Computed Design of a Minibinder against Dihydrofolate Reductase

The target is dihydrofolate reductase from Pseudomonadota.

Target sequence: MIISLVAAMAANRVIGKDNQMPWHLPADLKHFKAVTLGKPVVMGRKTFDSIGRVLPGRRNLVISRTPPIDSRGAEWVTSLAQALELLQGHDEVMIIGGGEIYRQALPLAQRLYLTDIELTTEGDAFFPDYHAVADWQLVQQSEHPADAQNPYHCYFRTWQRQG

Starting binder sequence: MSLSMEEVAEIFRNVDLSNLTPAEREVLRRAASGEGSSPEFAQKFNAVLYKAALVDDRADDLIENPSYREIIQNPEAREALKRALEALDQ

This is the structural model for those sequences.
Amino acid sequence: MIISLVAAMAANRVIGKDNQMPWHLPADLKHFKAVTLGKPVVMGRKTFDSIGRVLPGRRNLVISRTPPIDSRGAEWVTSLAQALELLQGHDEVMIIGGGEIYRQALPLAQRLYLTDIELTTEGDAFFPDYHAVADWQLVQQSEHPADAQNPYHCYFRTWQRQG
Amino acid sequence: MSLSMEEVAEIFRNVDLSNLTPAEREVLRRAASGEGSSPEFAQKFNAVLYKAALVDDRADDLIENPSYREIIQNPEAREALKRALEALDQ
């Protein structure tokens, strides 16, 4: 089972502020959907609450110590370890945030799908320094130039763990 | 590819807006009534549509195509949005 992290980040690995992404980029959303479609997604409660409902076409697992009465269609687990245990048998599992969940999953991850956004902004949530944790090889890159609907240039990068 | 305003109205008739908070629905309600023309309101409206697109691919075409001004200038699109919001409040 491949454990993959999926994230979009601004400069200095900023992924959010006040439980929200500080950008709205249709090109990144389309890329996120393409990368995760048909694969199970694992996220923290804050990330799920900011989305508001399950992501369609994907098995949604949400990590929370206090699962709600209303599941809102998601599967609730109490830890990353429990999520990964339930997902044994899948070819690839997609970790989609937030910052604490990325930090826990990064030591286990074999693949990163990262969107690097040409934006400098303030944030209070960060993607971990993945180059400090392991050696990563860039195996695929594409880009979407800034345009009328996408105010910032995006690089879509796939990284593979070397060791 | 550009959408016609008839296509925009059809999207609003079918889009799932249930992931929006009451505050976000209010932004859409103001747009549906023809209120708000400031750049700040346009940003809020676009952000709300982006959130809808997280859970409903039918909203993808909205966020990739017309400005909110084109959407809110069309009475059929506004009426479709109003009805979608009313269905959520029930």
């Amino acid at each position: 089972m491949i454990i993959s992290l999926v994230a979009a980040m601004a400069a200095n690995r900023v992924i959010g502020k006040d439980n929200q992404m500080p950008w709205h980029l249709p090109a990144d959303l389309k890329h996120f959907k393409a990368v995760t479609l048909g694969k199970p997604v694992v996220m923290g409660r804050k990330t799920f609450d900011s989305i508001g409902r399950v992501l369609p076409g994907r098995r949604n697992l949400v990590i929370s110590r206090t699962p709600p009465i209303d599941s809102r269609g998601a599967e609730w687990v109490t830890s990353l370890a429990q999520a990964l245990e339930l997902l044994q048998g899948h070819d690839e599992v997609m970790i989609i945030g937030g910052g604490e969940i990325y930090r826990q999953a990064l030591p286990l991850a074999q693949r990163l799908y990262l969107t690097d956004i040409e934006l400098t902004t303030e944030g209070d949530a960060f993607f971990p320094d993945y180059h400090a944790v392991a050696d990563w090889q860039l195996v695929q890159q594409s880009e979407h130039p800034a345009d009328a609907q996408n105010p910032y240039h995006c690089y879509f990068r796939t990284w593979q763990r070397q060791g | 590819m550009s959408l016609s305003m008839e296509e925009v109205a059809e999207i609003f008739r079918n889009v799932d807006l249930s992931n929006l908070t009451p505050a976000e629905r209010e932004v859409l309600r103001r747009a549906a009534s023809g209120e708000g023309s400031s750049p700040e309101f346009a940003q809020k409206f676009n952000a709300v549509l982006y959130k809808a697109a997280l859970v409903d691919d039918r909203a993808d075409d909205l966020i990739e195509n017309p400005s909110y001004r084109e959407i809110i200038q069309n009475p059929e699109a506004r009426e479709a949005l109003k009805r979608a919001l009313e269905a959520l409040d029930q």

No experimental measurements inform this section; the structures and the binding outcomes alike are computational predictions.

1. Benchmarked against the reference, here the starting design, the D16W/Y50W/E64N candidate is predicted to rank far lower for binding. In the reference, the binder's loop residue Asp16 forms a salt bridge with target Arg53, and Glu64 on helix 4 forms one with target Lys30. Tyr50 on helix 3 packs against target His24, Leu25, Pro26 and Leu29. The candidate has no reliable modelled placement on the target, so its new contacts cannot be read. Losing two acidic side chains that face basic residues probably contributes, but the three swaps are not separated. The reference stands.

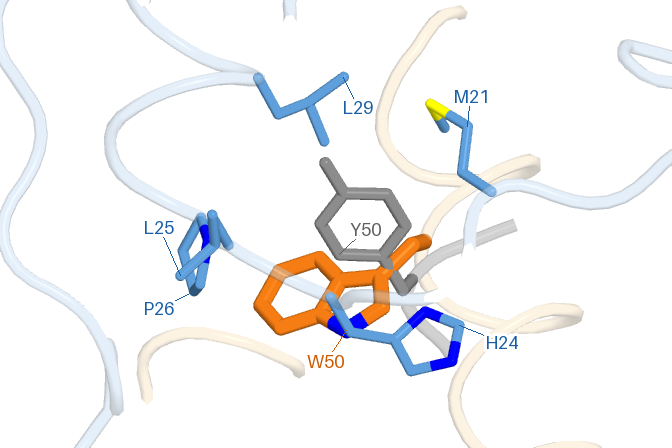
Close-up of the Y50W swap, with the old side chain in gray, the new one in orange and target residues Met21, His24, Leu25, Pro26 and Leu29 in blue. Each close-up shows one of several predicted models, with close polar atoms joined by dashes; a bond that most other predictions lack is treated as absent in the text.

2. The V8A candidate shows better predicted binding. Residue 8 lies on helix 1 of the binder and has no lasting contact with the target as either valine or alanine. Elsewhere, the binder's Leu54 gains packing on target Leu29, while Tyr50 loses its hydrogen bond to the backbone of target Leu25. These shifts do not clearly explain the gain. V8A is carried forward in the new reference.

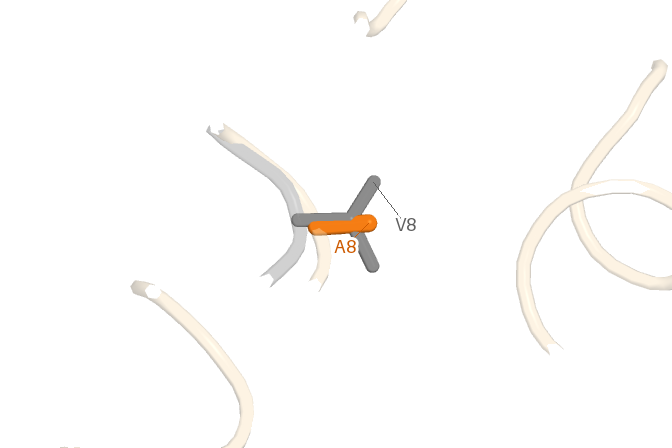
Close-up of the V8A swap, where no target residue is close enough to be drawn.

3. If D16T/D60I is engineered into this binder, the target is predicted to find it a much looser partner. Asp16, in the loop, pairs with target Arg53, and Asp60, on helix 4, pairs with target Lys33. Threonine and isoleucine carry no charge, so neither can keep its salt bridge, which may account for much of the loss. The candidate's position on the target is not resolved with confidence, and the two swaps are not tested apart. The reference is kept.

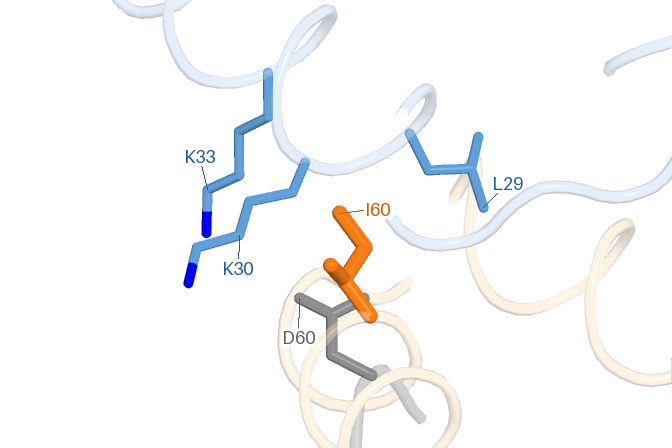
Close-up of the D60I swap, with target residues Leu29, Lys30 and Lys33 drawn.

4. Checked in silico, Y50N/I63A/E64D looks like a severe binder downgrade. In the reference, the binder's Tyr50 packs on target Met21, His24, Leu25 and Leu29, and Ile63 on helix 4 packs on target Pro26. Glu64 makes only light contact with target Pro26, Lys30 and Gln149. Asparagine and alanine offer less nonpolar surface than the residues they replace, a plausible part of the loss. No dependable bound model shows what the new side chains do, and the reference does not change.

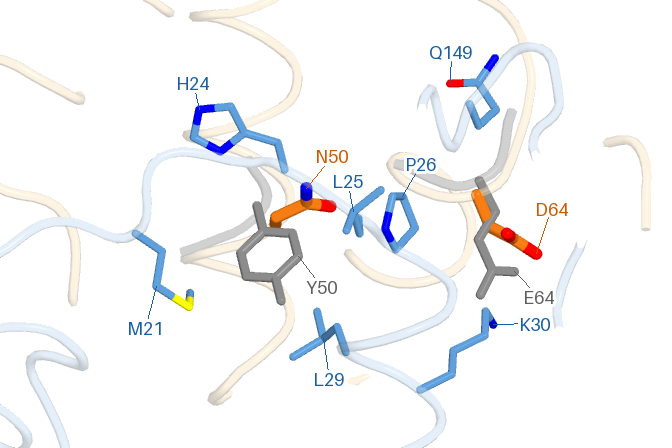
Close-up of the Y50N and E64D swaps, with target residues Met21, His24, Leu25, Pro26, Leu29, Lys30 and Gln149 drawn.

5. D57Y/D60P/E64M in the binder is expected to lower affinity for the target greatly. All three positions are on helix 4. Asp57 and Asp60 both form salt bridges with target Lys33, while Glu64 lightly touches target Pro26, Lys30 and Gln149. The candidate removes all three acidic side chains from a region with two target lysines, and this loss of charge pairing is a likely contributor. The model gives no trustworthy bound arrangement, so the individual effects stay unknown. The reference remains in place.

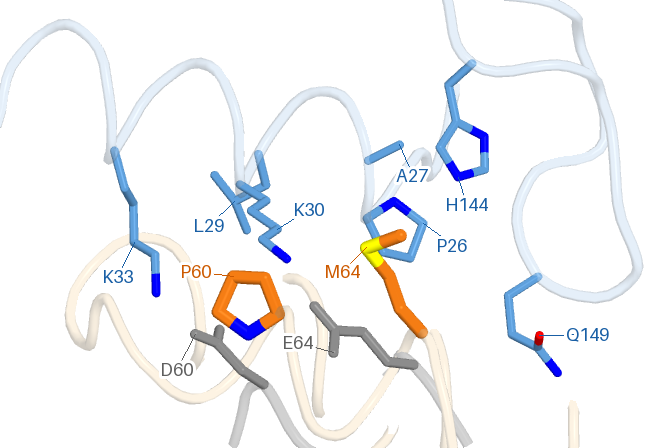
Close-up of the E64M and D60P swaps, with target residues Pro26, Ala27, Leu29, Lys30, Lys33, His144 and Gln149 drawn.

6. The Y50D/D60L/Q73G variant is predicted to bind the target more tightly than the reference. On helix 3, Asp50 gives up tyrosine's packing on target Met21 and Leu25 but hydrogen-bonds to target His24, still packing on His24 and Leu29. On helix 4, Leu60 exchanges the salt bridge with target Lys33 for packing on Leu29 and Lys30. Residue 73, on helix 5, has no steady contact before or after. Nearby, the binder's Asn46, Leu54 and Val55 gain packing on target His24, Phe32 and Pro56 respectively, while Ala47 loses packing on His24 and Ala53 loses its backbone hydrogen bond to Lys33. The added nonpolar contact may help, though no single swap can be credited. All three are carried forward.

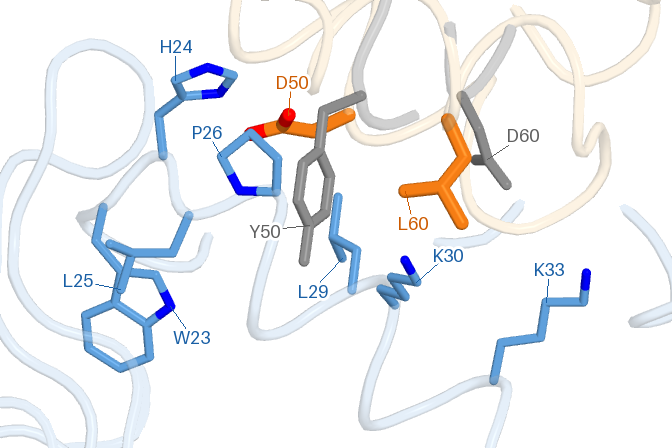
Close-up of the Y50D and D60L swaps, with target residues Trp23, His24, Leu25, Pro26, Leu29, Lys30 and Lys33 drawn.

7. Benchmarked against the reference, the A47L/P66V candidate is predicted to rank higher for binding. On helix 3, Ala47 has no lasting target contact, whereas Leu47 lightly reaches target Met21, Trp23 and His24. In the loop, residue 66 stays at the edge of target Gln149 as proline or valine. Leucine's larger nonpolar side chain may assist, but the swaps arrive together. The binder's Asp57 loses some packing on target Lys33 while keeping its salt bridge. Both swaps enter the new reference.

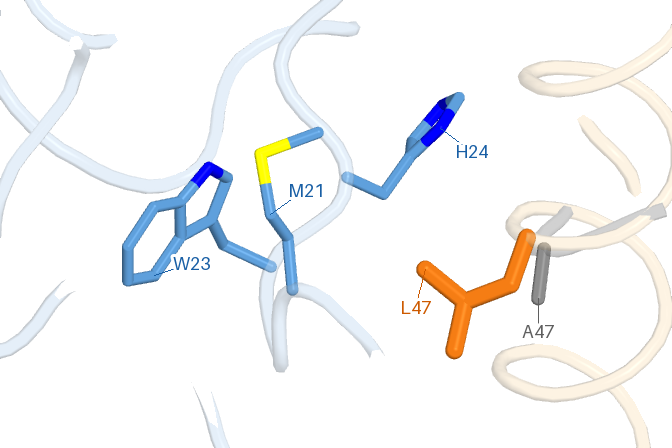
Close-up of the A47L swap, with target residues Met21, Trp23 and His24 drawn.

8. The R69S candidate shows essentially unchanged predicted binding. Residue 69 is on helix 5 of the binder, and neither arginine nor serine makes a lasting target contact there. The absence of a direct role fits the flat result. The reference is retained without this swap.

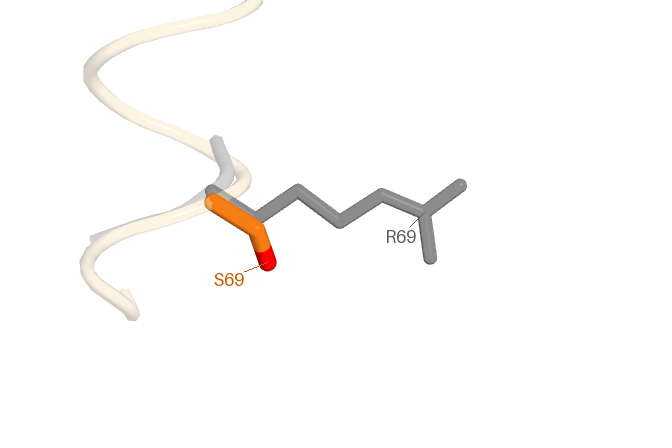
Close-up of the R69S swap, where no target residue is close enough to be drawn.

9. If L54R/D57E/E64D is engineered into this binder, the target is predicted to find it a far looser partner. Leu54, on helix 3, packs on target Leu29, Phe32 and Ile51. On helix 4, Asp57 pairs with target Lys33, and Glu64 both packs on and pairs with target Lys30. Placing a charged arginine among nonpolar target residues is a likely problem, since the other two swaps preserve negative charge. Even so, the bound model is unreliable and the effects are not isolated. The reference holds.

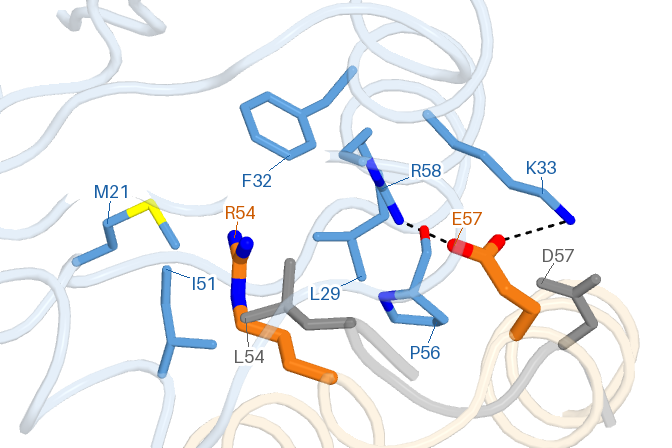
Close-up of the L54R and D57E swaps, with target residues Met21, Leu29, Phe32, Lys33, Ile51, Pro56 and Arg58 drawn.

10. Checked in silico, S33R/I63L looks like a wash. Residue 33, on helix 2, makes no steady target contact as serine or arginine. On helix 4, leucine at 63 packs on target His24 and Pro26 just as isoleucine does, consistent with their similar size and nonpolar character. Leu60 also gains packing on Pro26, while Glu64 loses packing on target Lys30. Neither swap is carried forward.

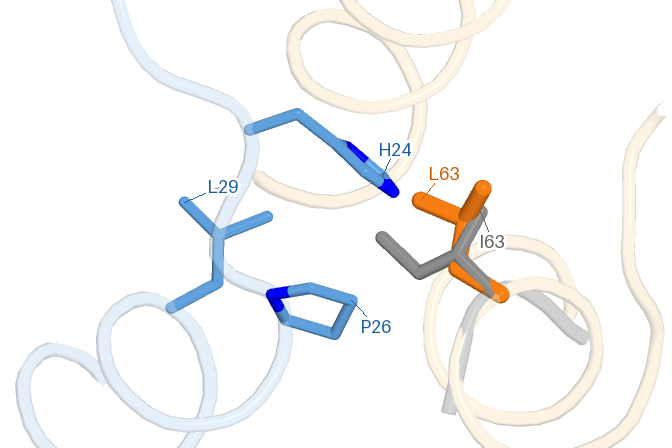
Close-up of the I63L swap, with target residues His24, Pro26 and Leu29 drawn.

11. S18D/L47F/K51F in the binder is expected to lower affinity for the target sharply. Asp18 loses the loop serine's hydrogen bond to target Arg53. On helix 3, Phe47 moves from light contact with Met21, Trp23 and His24 to packing on target Gln20, while Phe51 packs on Ser50 as well as Ile51. The binder's Asp16 also loses its salt bridge with Arg53, and Asn19 loses its hydrogen bond to the backbone of Ile51 and its packing on Gly52. The loss of these polar loop contacts probably outweighs the added aromatic packing, although the responsible swap is unclear. The reference persists.

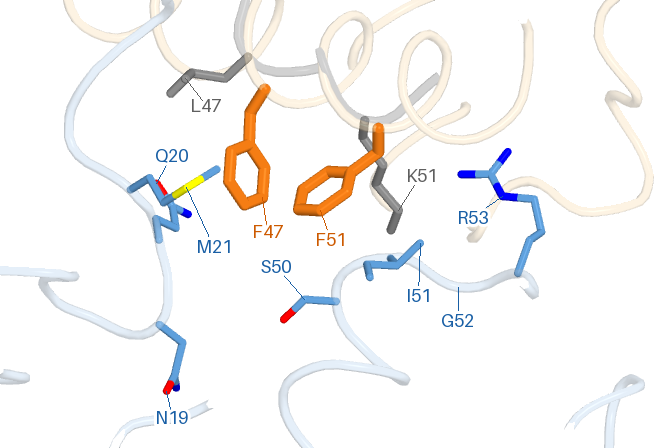
Close-up of the K51F and L47F swaps, with target residues Asn19, Gln20, Met21, Ser50, Ile51, Gly52 and Arg53 drawn.

12. The N19S/L54M/L60D variant is predicted to bind the target far less tightly than the reference. In the loop, Asn19 hydrogen-bonds to the backbone of target Ile51 and packs on Gly52 and Arg53. Leu54 packs on target Leu29, Phe32 and Ile51, and Leu60 on Leu29 and Lys30. Aspartate at 60 sacrifices nonpolar surface, one possible cost. With no firm bound model and three simultaneous swaps, the cause remains open. The reference is unaltered.

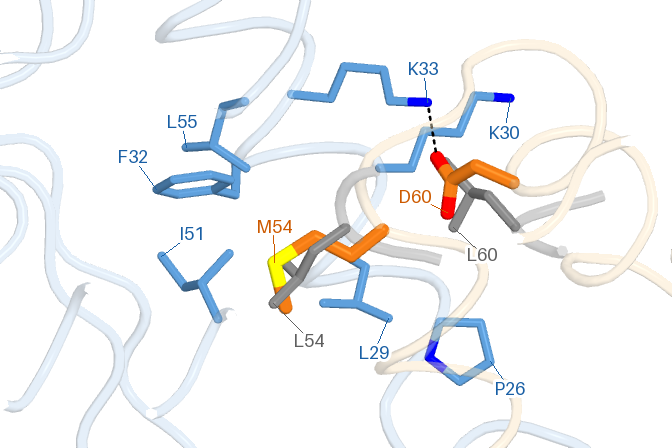
Close-up of the L54M and L60D swaps, with target residues Pro26, Leu29, Lys30, Phe32, Lys33, Ile51 and Leu55 drawn.

13. Benchmarked against the reference, the L54R/D57E/I63L candidate is predicted to rank far lower for binding. It replaces Leu54's packing on target Leu29, Phe32 and Ile51, Asp57's salt bridge with Lys33, and Ile63's packing on His24 and Pro26. The new contacts cannot be assigned with confidence. Arginine's charge in the nonpolar setting of residue 54 is again a reasonable suspect, but D57E accompanies it here too. The reference continues.

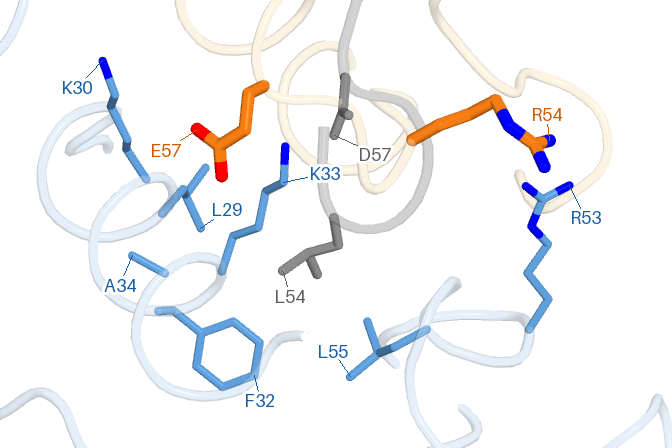
Close-up of the L54R and D57E swaps, with the variant laid onto the earlier design's pose and target residues Leu29, Lys30, Phe32, Lys33, Ala34, Arg53 and Leu55 drawn.

14. The L60F candidate shows poorer predicted binding. On helix 4, phenylalanine packs on the same target residues as leucine, Leu29 and Lys30. However, the binder's neighboring Glu64 loses its packing on Lys30. The larger aromatic ring may fit less well beside Glu64. This swap is tested alone, so the predicted decline belongs to it. Leu60 stays in the reference.

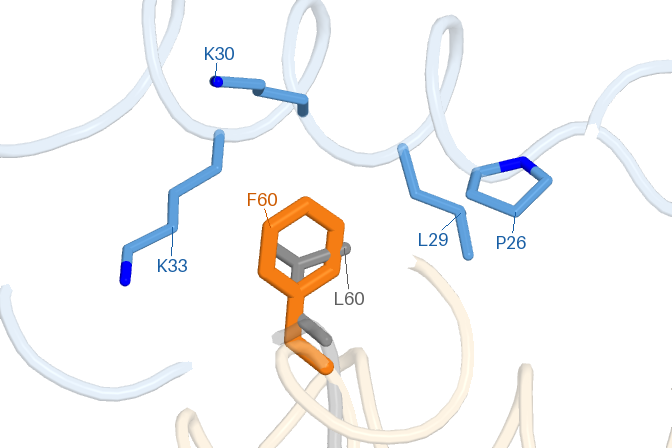
Close-up of the L60F swap, with target residues Pro26, Leu29, Lys30 and Lys33 drawn.

15. If N19P/L60F/E64D is engineered into this binder, the target is predicted to find it a much looser partner. Pro19 still packs on target Gly52 and Arg53 but loses asparagine's side-chain hydrogen bond to the backbone of Ile51. Phe60 keeps leucine's packing on Leu29 and Lys30, and Asp64 keeps the salt bridge with Lys30 but not the packing. Ile63 also loses packing on His24. Lys51 gains a hydrogen bond to the backbone of target Ser50, and Asp57 gains packing on Lys33. The missing Asn19 hydrogen bond may matter, but the swaps are combined. The reference endures.

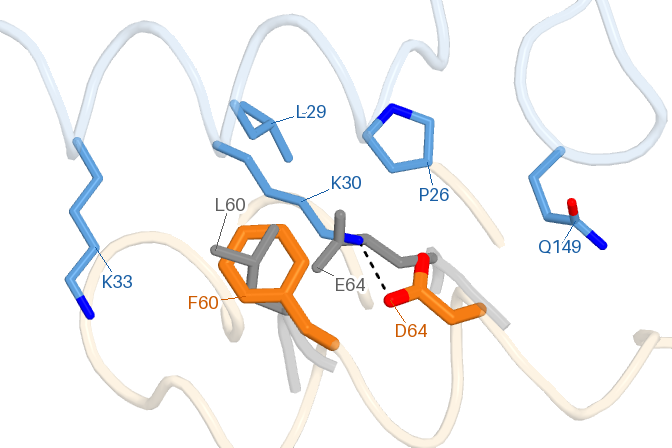
Close-up of the L60F and E64D swaps, with target residues Pro26, Leu29, Lys30, Lys33 and Gln149 drawn.

16. Checked in silico, L47G/D50Y/V66P looks like a major binder downgrade. Gly47 retains only a light touch on target His24, and Pro66 loses the slight contact with Gln149. Tyr50 packs on His24, Leu25 and Leu29 and hydrogen-bonds to the backbone of Leu25, but Asp50's hydrogen bond to His24 is gone. Asn46 and Ile63 lose packing on His24, and Leu54 loses packing on Phe32. Leu60 gains packing on Pro26, and the backbone of Ile63 gains a hydrogen bond to Gln149. Reduced nonpolar reach at 47 may contribute, without being isolated. The reference is preserved.

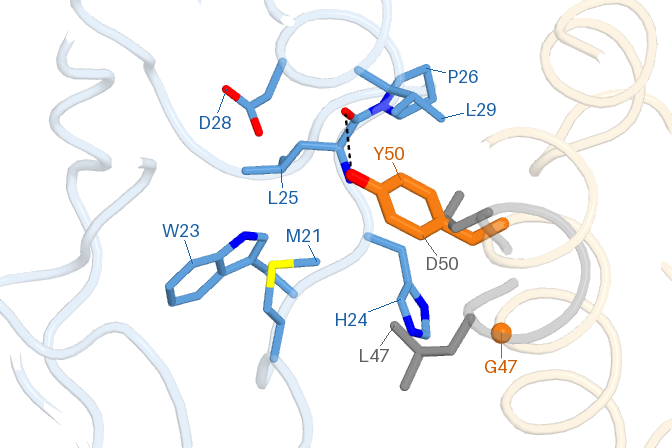
Close-up of the D50Y and L47G swaps, with target residues Met21, Trp23, His24, Leu25, Pro26, Asp28 and Leu29 drawn.

17. D50L/D57E in the binder is expected to lower affinity for the target. Leu50 packs on target Leu29 but loses aspartate's hydrogen bond and packing with His24. Glu57 maintains the salt bridge with Lys33. Lys51 loses packing on Ile51 and Leu54 on Phe32, while Asn46 gains a backbone hydrogen bond to His24, Leu47 packs on Trp23, and Leu60 packs on Pro26. The loss of a polar partner for His24 is a plausible cause, though the swaps are joined. The reference is left as it was.

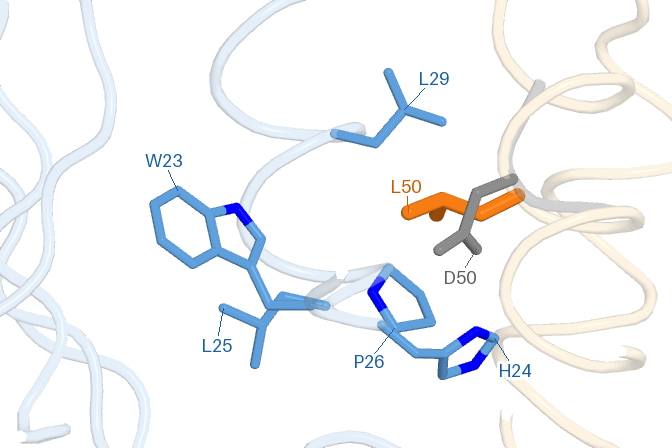
Close-up of the D50L swap, with target residues Trp23, His24, Leu25, Pro26 and Leu29 drawn.

18. The I63L/P75E variant is predicted to bind the target about as tightly as the reference. Leu63 preserves isoleucine's packing on target His24 and Pro26, as their shared nonpolar character would suggest. Residue 75, on helix 6, has no steady target contact as proline or glutamate. Asp57 gains packing on Lys33 without a clear overall benefit. Neither swap is adopted.

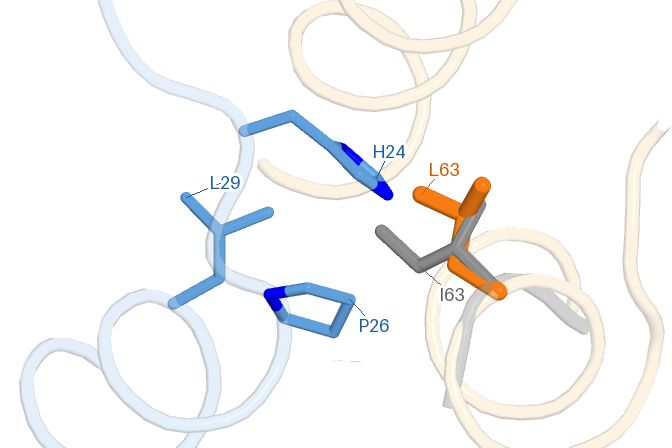
Close-up of the I63L swap, with target residues His24, Pro26 and Leu29 drawn.

The overall best is the design reached with A47L/P66V, which also carries V8A and Y50D/D60L/Q73G. It is predicted to bind far better than the starting design, and its modelled interface is confident.

Final binder sequence: MSLSMEEAAEIFRNVDLSNLTPAEREVLRRAASGEGSSPEFAQKFNLVLDKAALVDDRALDLIENVSYREIIGNPEAREALKRALEALDQ

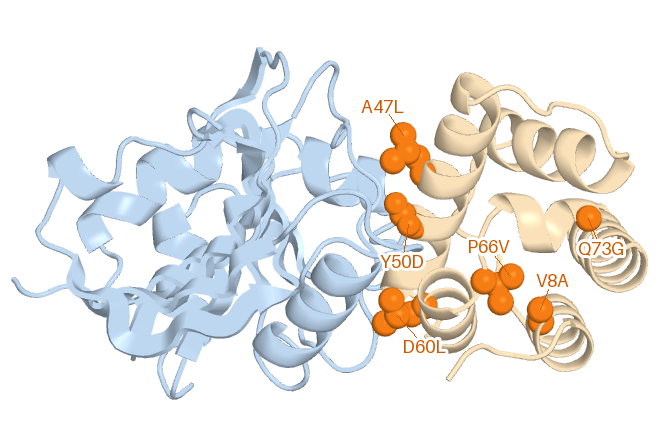
The whole final complex, with the target in pale blue, the binder in pale orange and the side chains that differ from the start shown as orange spheres.

The predictions favor a binder that joins acidic side chains to a compact nonpolar surface. Asp16, Asp57 and Glu64 pair with target Arg53, Lys33 and Lys30. Replacements at these positions appear only in losing combinations, so their separate costs are uncertain; glutamate at 57 can still pair with Lys33. In the loop, Ser18 and Asn19 supply side-chain hydrogen bonds to Arg53 and to the backbone of Ile51, and candidates that lose either bond fare worse.

On helix 3, the predictions favor leucine at 54, facing target Leu29, Phe32 and Ile51. Arginine there is best avoided, although both tests also include D57E. Aspartate at 50 suits His24 in the best design, and leucine at 47 adds light nonpolar contact; neither benefit is isolated. On helix 4, leucine at 60 is favored over phenylalanine, which is worse when tested alone. Position 63 needs a nonpolar side chain, with isoleucine and leucine predicted to be nearly interchangeable.

Positions without steady target contact deserve less attention, but not none: R69S is neutral, whereas V8A improves the prediction for reasons the contacts do not reveal. Overall, the predictions advise against giving up charge pairs near the target's basic residues, placing charge at 54, or assuming that a larger aromatic side chain will bind better.